The target is an FCD domain-containing protein from Paludibacterium denitrificans: MPYPAKTGLQNNWGSAVPWCAKPSNRWRPCIFCNWPMAKRARVAPFDGAIINQMLTHALRTAQLNAPQLWDARQALEYRIVELAALRRTAQDVAELQGLVEAMQLAVNDPATMTELDIRFHTTLARISGNPLFPALITALA

Our starting point is an 86-residue minibinder: MKKNSRKQILLEYIQKNNLKEAKFILQILKKEDLKKIKESSKVVYEWIDELKKVMKDPNLSDEEKVEKVEELTEEKDEKIEKILKR

Computed backbone of the complex, before any changes:
């Protein structure tokens, strides 16, 4: 185990900080439901934290730069929106509408706005129906 | 409102852009207009390219960078708004 998946690297991305250090929904049940998962399979849940660590390393070692990540992020967003437009239900739209309304209330609260933006885009990626996209969006946040 | 640093003003502007982007996406989803998604994506790519040039320009002060970012973002939003109104 060369590196604990949930340490170090999240902190290094912390220049975008406190929200990036916000373990991308990490305390999400799969991590904090450790008891059940520890007794089951050893295969770690697929999530964006591992991808984020790889991207952070590549940025730190200059194997990637921010513009290349912006290009990749935009390509993902275009496809996610395309799929979401085809697959959303009325309930999905209502959920996104609620997030936009919360964002309107948070326009003068940068930390809350950033958290809500991440939730908006992660939710949008989930609606696309491809579970790789939520993981990638989380990793690129 | 306590700080009026130029850095703080830029951060506030970026946060308001997140809200506008989310509103544009929601509008697209309500109409399921795939052609407008493609057109809007092109505008966003062009905006990103312009931002890269501004951020890399060694001859611009932080103040000038904030002004250019604001101007470019307003132009981008106007273009997207026109696309979505069609």
């Amino acid at each position: 185990m060369p590196y604990p998946a949930k340490t170090g690297l999240q902190n290094n991305w912390g220049s975008a900080v406190p929200w990036c250090a916000k373990p991308s929904n990490r305390w999400r049940p799969c991590i904090f439901c450790n008891w059940p998962m520890a007794k089951r399979a050893r295969v770690a849940p697929f999530d964006g934290a591992i991808i984020n660590q790889m991207l952070t390393h590549a940025l730190r070692t200059a194997q990637l730069n921010a513009p290349q990540l912006w290009d990749a992020r935009q390509a993902l967003e275009y496809r996610i929106v395309e799929l979401a437009a085809l697959r959303r239900t009325a309930q999905d739209v209502a959920e996104l509408q609620g997030l936009v309304e919360a964002m309107q209330l948070a326009v003068n609260d940068p930390a809350t706005m950033t958290e809500l933006d991440i939730r908006f885009h992660t939710t949008l990626a989930r609606i696309s129906g491809n579970p790789l996209f939520p993981a990638l969006i989380t990793a690129l946040a | 409102m306590k700080k009026n640093s130029r850095k703080q003003i830029l951060l506030e502007y970026i946060q308001k852009n997140n809200l506008k982007e989310a509103k544009f996406i929601l509008q697209i989803l309500k109409k399921e207009d795939l052609k407008k998604i493609k057109e809007s994506s092109k505008v966003v790519y062009e905006w990103i390219d312009e931002l890269k040039k501004v951020m890399k320009d060694p001859n611009l002060s932080d103040e000038e960078k904030v002004e250019k970012v604001e101007e470019l973002t307003e132009e981008k939003d106007e273009k997207i708004e026109k696309i979505l109104k069609r």

Every structure and binding outcome here is a computational prediction, and none comes from an assay.

The site is mostly helical. The binder's first helix lies along a largely hydrophobic stretch of the target that includes Val81, Val100, Met103, Phe120 and Leu124, with Asp117 toward one end and Arg88 in a loop at the other. The binder's second helix runs past the target's Leu86, Tyr78 and Gln74. We compare each mutant with the incumbent, the best design so far.

## Mutant 1

Here is the binder carrying glutamine 15 to methionine, lysine 16 to phenylalanine and valine 44 to histidine, and it roughly matches the incumbent in predicted binding. Met15 keeps the target's Pro110 but gives up Met113 and a hydrogen bond to Thr114. Phe16 finds no lasting partner, and His44 rests against the target's Gln74 as valine did. We keep the starting design.

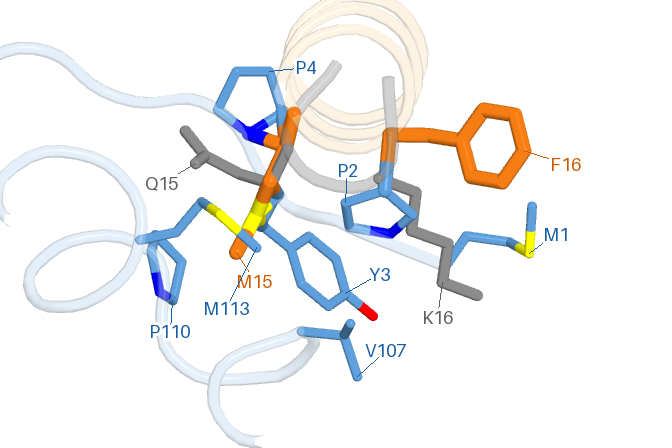
Glutamine 15 to methionine and lysine 16 to phenylalanine near the target's Val107, Pro110 and Met113, with old side chains gray, new ones orange and target residues blue. The close-ups each come from a single predicted structure, whose polar contacts are dashed; the text follows the consensus of the predictions, so the two can differ.

## Mutant 2

Once we introduce asparagine 18 to glutamine, leucine 19 to serine and glutamate 21 to arginine, the design becomes a weaker predicted binder. It has no reliable pose, so we can read only the old contacts. The binder's Leu19 sat against the target's Met103 and Gln104, and Asn18 and Glu21 were beside its Asp117. Losing leucine's hydrophobic bulk may outweigh any relief of charge repulsion. The incumbent stays.

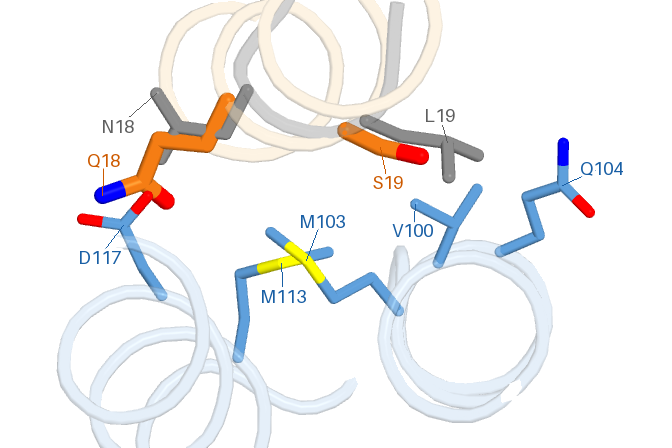
Asparagine 18 to glutamine and leucine 19 to serine, with the target's Met103, Gln104 and Asp117.

## Mutant 3

Next come asparagine 18 to lysine, glutamate 32 to arginine and leucine 51 to glutamate, and the predicted affinity comes out ahead. Lys18 keeps the target's Asp117, adds Met113 and hydrogen-bonds to Thr114. In the binder's loop, Glu32 only grazed the target, whereas Arg32 hydrogen-bonds to the backbone at Ala85 and Arg88, despite the latter's like charge. Position 51 stays out of contact. Either new set of bonds could help, and all three mutations go forward.

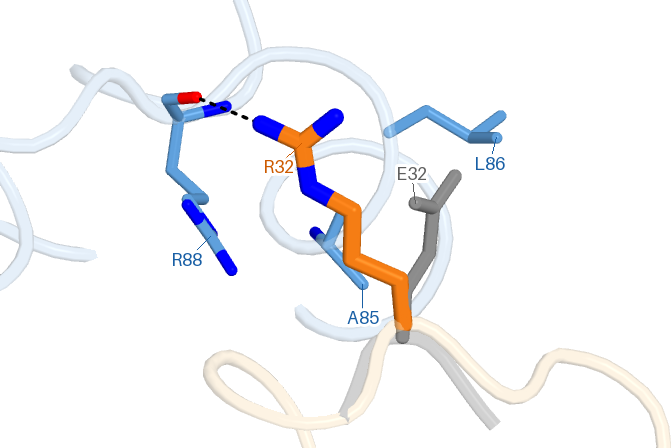
Glutamate 32 to arginine beside the target's Ala85, Leu86 and Arg88.

## Mutant 4

Now we try serine 40 to isoleucine and glutamate 70 to leucine. All told, this mutant is predicted to bind far more strongly. Neither position, in the binder's second and third helices respectively, touches the target steadily before or after, so contacts don't explain the gain. Perhaps the hydrophobic side chains stabilize the binder's own fold. This is our new incumbent.

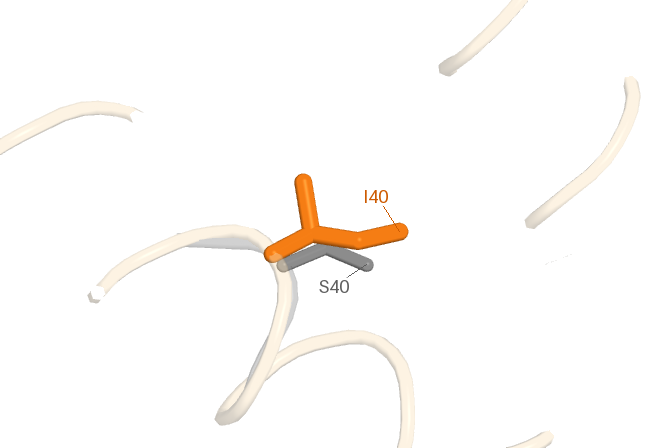
Serine 40 to isoleucine, with no target residue near enough to draw.

## Mutant 5

With leucine 34 to glutamine, isoleucine 37 to glycine and isoleucine 48 to valine, the binder is expected to bind far more loosely. No trustworthy pose emerges. All three original residues met the target from the second helix: Leu34 at Leu86, Ile37 at Tyr78, Val81 and Glu82, and Ile48 at Gln74. Glycine is a likely suspect, since it removes a side chain and tends to destabilize helices. We discard the set.

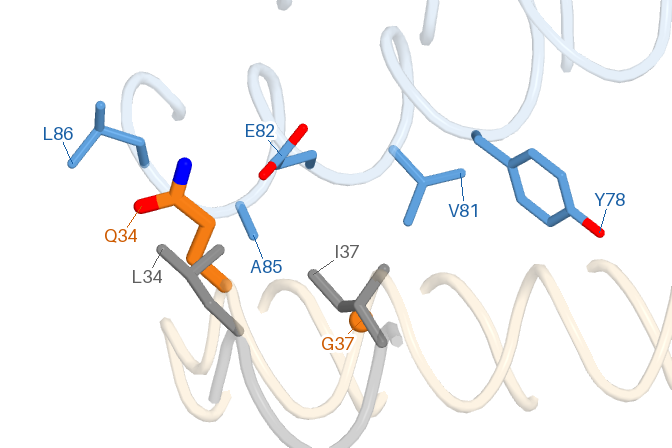
Leucine 34 to glutamine and isoleucine 37 to glycine, with the target's Tyr78, Val81, Glu82 and Leu86.

## Mutant 6

Here the binder carries leucine 19 to isoleucine, and its computed binding about equals the incumbent's. Ile19 retains the target's Met103 and Gln104 and adds Val107 and Met113, but other contacts along the first helix slip away, including the bond from the binder's Lys18 to the target's Thr114. Either hydrophobic isomer seems to serve, and leucine stays.

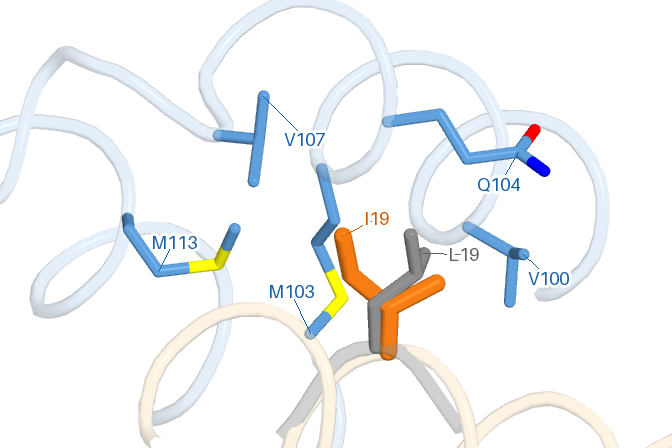
Leucine 19 to isoleucine among the target's Met103, Gln104, Val107 and Met113.

## Mutant 7

Introduce lysine 30 to leucine, leucine 34 to glutamine and isoleucine 37 to asparagine, and we get a much weaker predicted binder. Leu30 still touches the target's Val93, but lysine's hydrogen bonds to Gln97 and, through backbone, to Arg88 are gone. The polar Gln34 and Asn37 both lose their hold on the target. Hydrogen bonds and hydrophobic packing disappear together, so we can't apportion the blame. The incumbent stands.

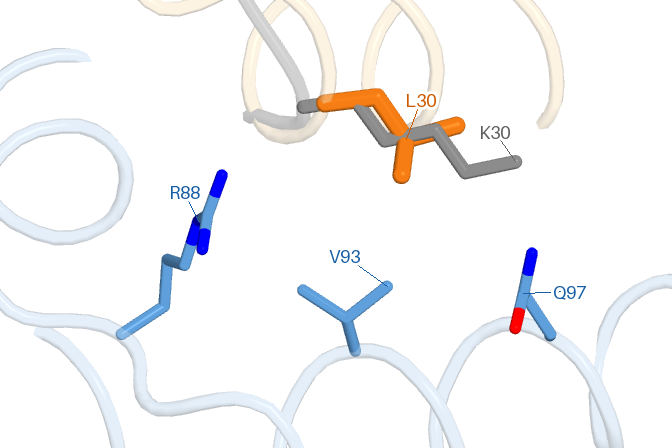
Lysine 30 to leucine, with the target's Arg88, Val93 and Gln97.

## Mutant 8

For leucine 29 to arginine, the predicted affinity comes out far behind. The binder's Leu29 nestles among the target's Ala84, Ala85, Arg88 and Leu124, while the mutant cannot be placed with confidence. This single mutation suggests that a long, charged side chain is unwelcome in a mostly nonpolar niche bordered by another arginine. We keep leucine.

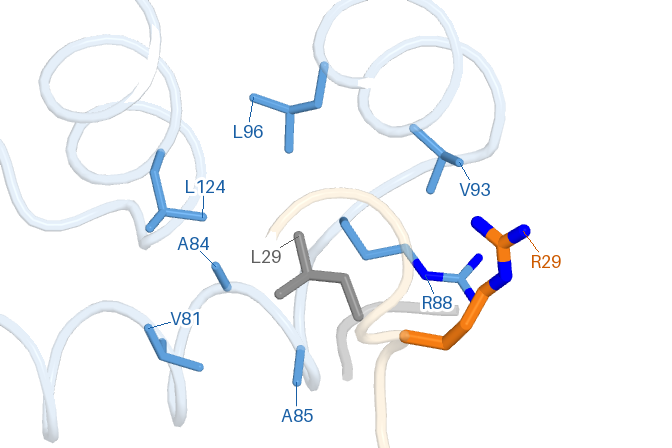
Leucine 29 to arginine, laid onto the earlier design's pose, with the target's Ala84, Ala85, Arg88 and Leu124.

## Mutant 9

This mutant combines leucine 26 to glutamine, leucine 29 to isoleucine, arginine 32 to glutamate and leucine 34 to glutamate. Overall, it is modelled to bind far more weakly. Its pose is uncertain. The binder's Leu26 lay against the target's Gln97 and Val100, and the other three surrounded the stretch from Ala84 to Arg88. Replacing two leucines with polar residues and removing arginine's hydrogen-bond donors could each hurt, so we can't judge Ile29 alone. None is kept.

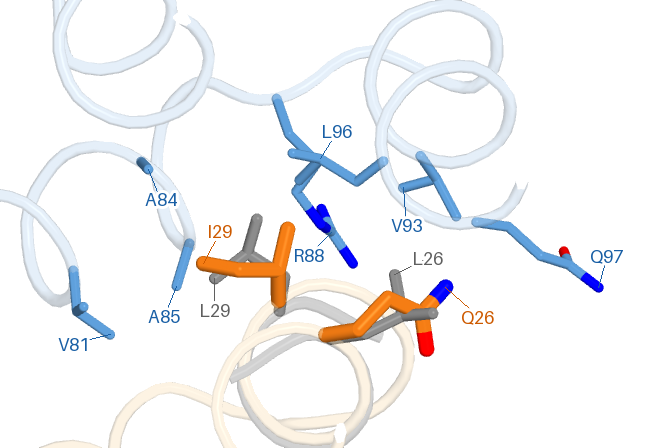
Leucine 29 to isoleucine and leucine 26 to glutamine, with the target's Ala84, Ala85, Leu96 and Gln97.

## Mutant 10

With lysine 18 to asparagine, arginine 32 to glutamate and isoleucine 40 to serine, the binder is predicted to hold on much more loosely. These restore three starting residues, and no dependable pose remains. Glutamate cannot donate the bonds that the binder's Arg32 made to the target's backbone, and asparagine is shorter than the lysine that reached its Thr114. The three incumbent residues appear to matter as a group, and they stay.

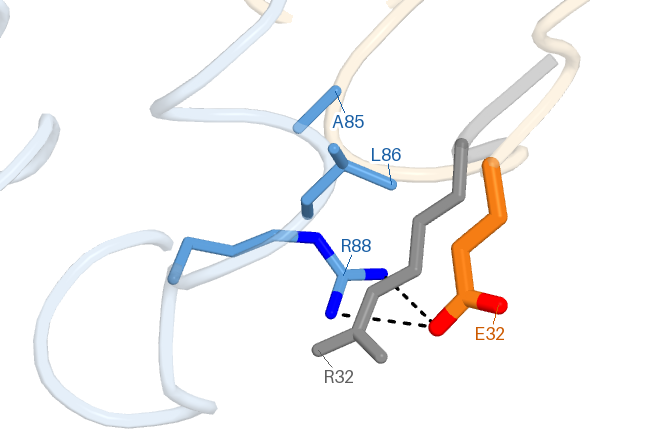
Arginine 32 to glutamate, with the target's Ala85, Leu86 and Arg88.

## Mutant 11

Here we have glutamine 15 to isoleucine, which performs about as well as the incumbent in predicted binding. Ile15 adds the target's Val107 to its existing neighbours, Pro110 and Met113. Meanwhile the binder's Lys18 trades its hydrogen bond with the target's Thr114 for a salt bridge with Asp117. Position 15 looks permissive, and we retain glutamine.

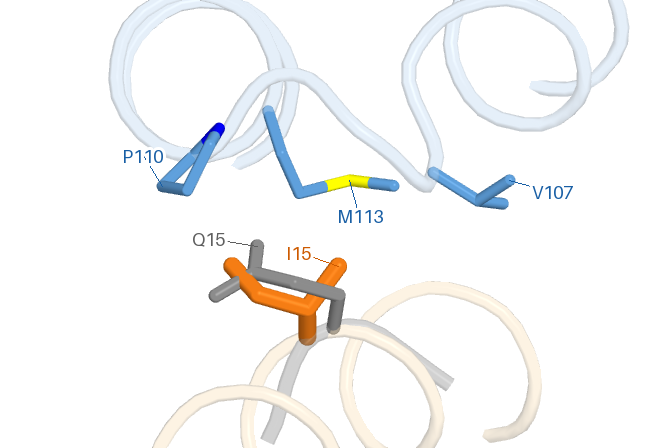
Glutamine 15 to isoleucine beside the target's Val107, Pro110 and Met113.

## Mutant 12

Once leucine 34 to alanine is introduced, the design becomes a tighter predicted binder. Leucine touched the target's Leu86, whereas alanine sits against Glu82. Elsewhere, the binder's Ile28 reaches the target's Val81, Arg32 gains a hydrogen bond to the backbone of Leu86, and Tyr45 bonds to Asp71, though Ile48 leaves Gln74. A small, helix-friendly side chain may let the binder settle more snugly. Ala34 goes forward.

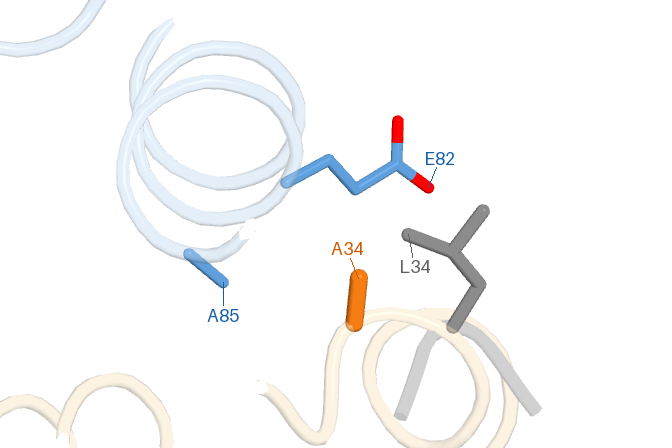
Leucine 34 to alanine, with the old binder laid onto the new pose, near the target's Glu82 and Ala85.

## Mutant 13

With leucine 10 to aspartate, leucine 11 to methionine and alanine 22 to valine, the computed affinity falls behind. Position 10 stays out of contact, Met11 picks up the target's Pro110, and Val22 adds Val100 to alanine's partners, Met103 and Phe120. Added contacts don't account for a loss. Valine may crowd the interface, or valine and aspartate may weaken the first helix. We keep the incumbent.

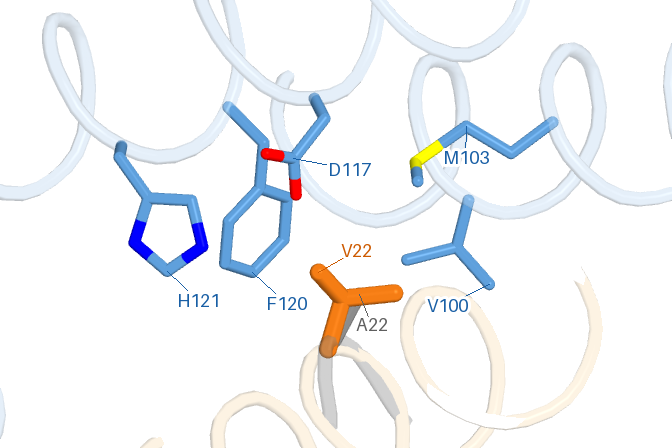
Alanine 22 to valine among the target's Val100, Met103 and Phe120.

## Mutant 14

Next are glutamate 21 to glycine and serine 41 to alanine. On balance, the mutant is predicted to bind about the same. Glycine removes a negative charge near the target's Glu77 and Asp117, and Ala41 meets its Tyr78 as serine did. Easing that repulsion brings no evident gain in this pairing, so neither mutation is taken up here.

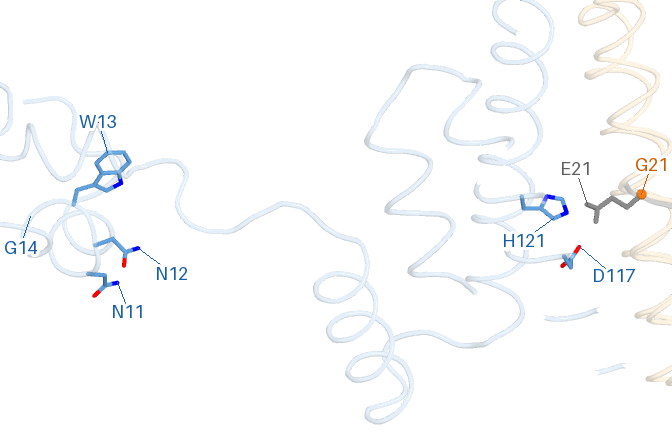
Glutamate 21 to glycine, with the target's Asp117 and His121.

## Mutant 15

With leucine 10 to alanine in place, the binder is expected to bind much as before. Neither side chain, early in the first helix, has a consistent partner on the target, which fits the lack of effect. The incumbent is unchanged.

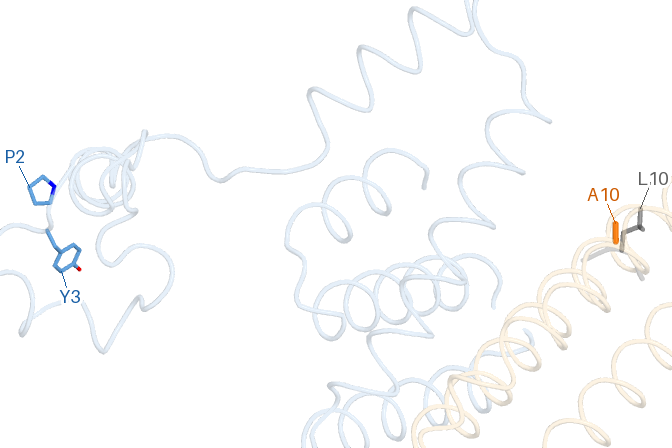
Leucine 10 to alanine, with the target's Pro2 and Tyr3.

## Mutant 16

This binder carries arginine 6 to tryptophan, tyrosine 13 to histidine, lysine 18 to methionine and isoleucine 37 to lysine, and it falls far short of the incumbent in predicted binding. The pose shifts. Trp6 now meets the target's Ala66 and Pro67, and His13 brushes Trp70. Met18 touches the target's Thr114 without lysine's hydrogen bond, while Lys37 abandons Tyr78 and Val81 and only grazes Ala85. The new contacts apparently don't repay those losses, and we drop the set.

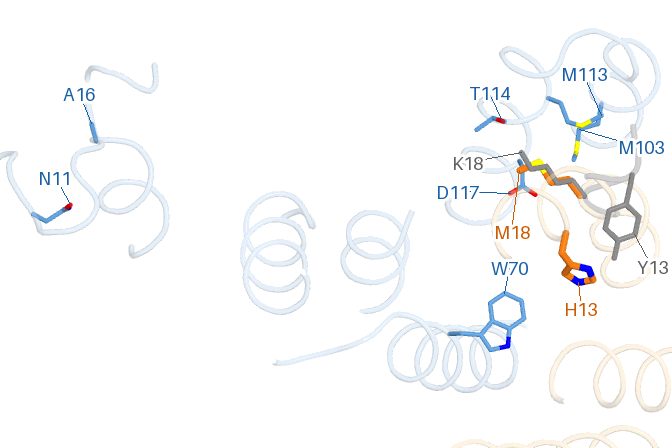
Lysine 18 to methionine and tyrosine 13 to histidine, with the target's Trp70, Met113, Thr114 and Asp117.

## Mutant 17

Once we introduce asparagine 17 to glutamate, glutamate 21 to glycine, isoleucine 37 to valine and isoleucine 48 to glutamine, we have a tighter predicted binder. Glu17 makes no steady contact, and Gly21 again removes the like charge. Val37 stays hydrophobic, keeping the target's Tyr78 and exchanging Val81 for Glu82. Gln48 replaces packing against the target's Trp70 with a hydrogen bond to Gln74. That bond is a plausible contributor, but no mutation is isolated. All four are kept.

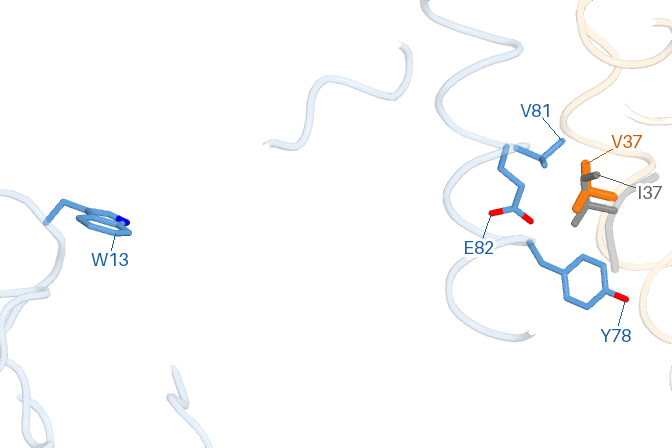
Isoleucine 37 to valine, with the target's Tyr78, Val81 and Glu82.

## What the target wants

Mutant 17 is the best design overall, with a confidently modelled interface and far better predicted binding than the start: MKKNSRKQILLEYIQKEKLKGAKFILQILKKRDAKKVKEISKVVYEWQDEEKKVMKDPNLSDEEKVEKVLELTEEKDEKIEKILKR

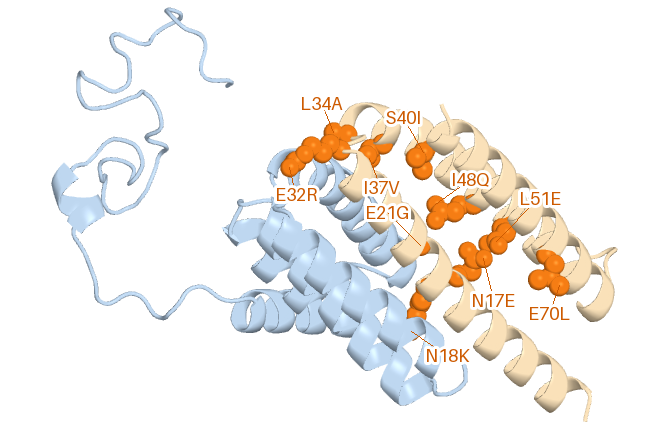
The final complex, with the target pale blue, the binder pale orange and side chains that differ from the start as orange spheres.

The predictions favor a hydrophobic face on the binder's first helix. Leu19, a small Ala22, Ile25, Leu26 and Leu29 cover the target's surface from Met103 and Phe120 to Ala84 and Leu124, and isoleucine also works at 19. Hydrogen-bond donors flank that face: the binder's Lys18 at the target's Thr114, Lys30 at Gln97, and Arg32 at the backbone of Ala85, Leu86 and Arg88.

On the binder's second helix, they favor a small alanine at 34 and valine or isoleucine at 37, against the target's Tyr78. The best design also has the binder's Gln48 bonding to the target's Gln74, and Ile40 and Leu70, which help as a pair without touching the target.

The clearest thing to avoid is arginine at the binder's position 29. Polar residues at 26 and 34, glycine or polar residues at 37, and a return to glutamate at 32 also accompany large predicted losses, though always alongside other mutations. Extra contacts around positions 15 and 19 bring no predicted gain by themselves.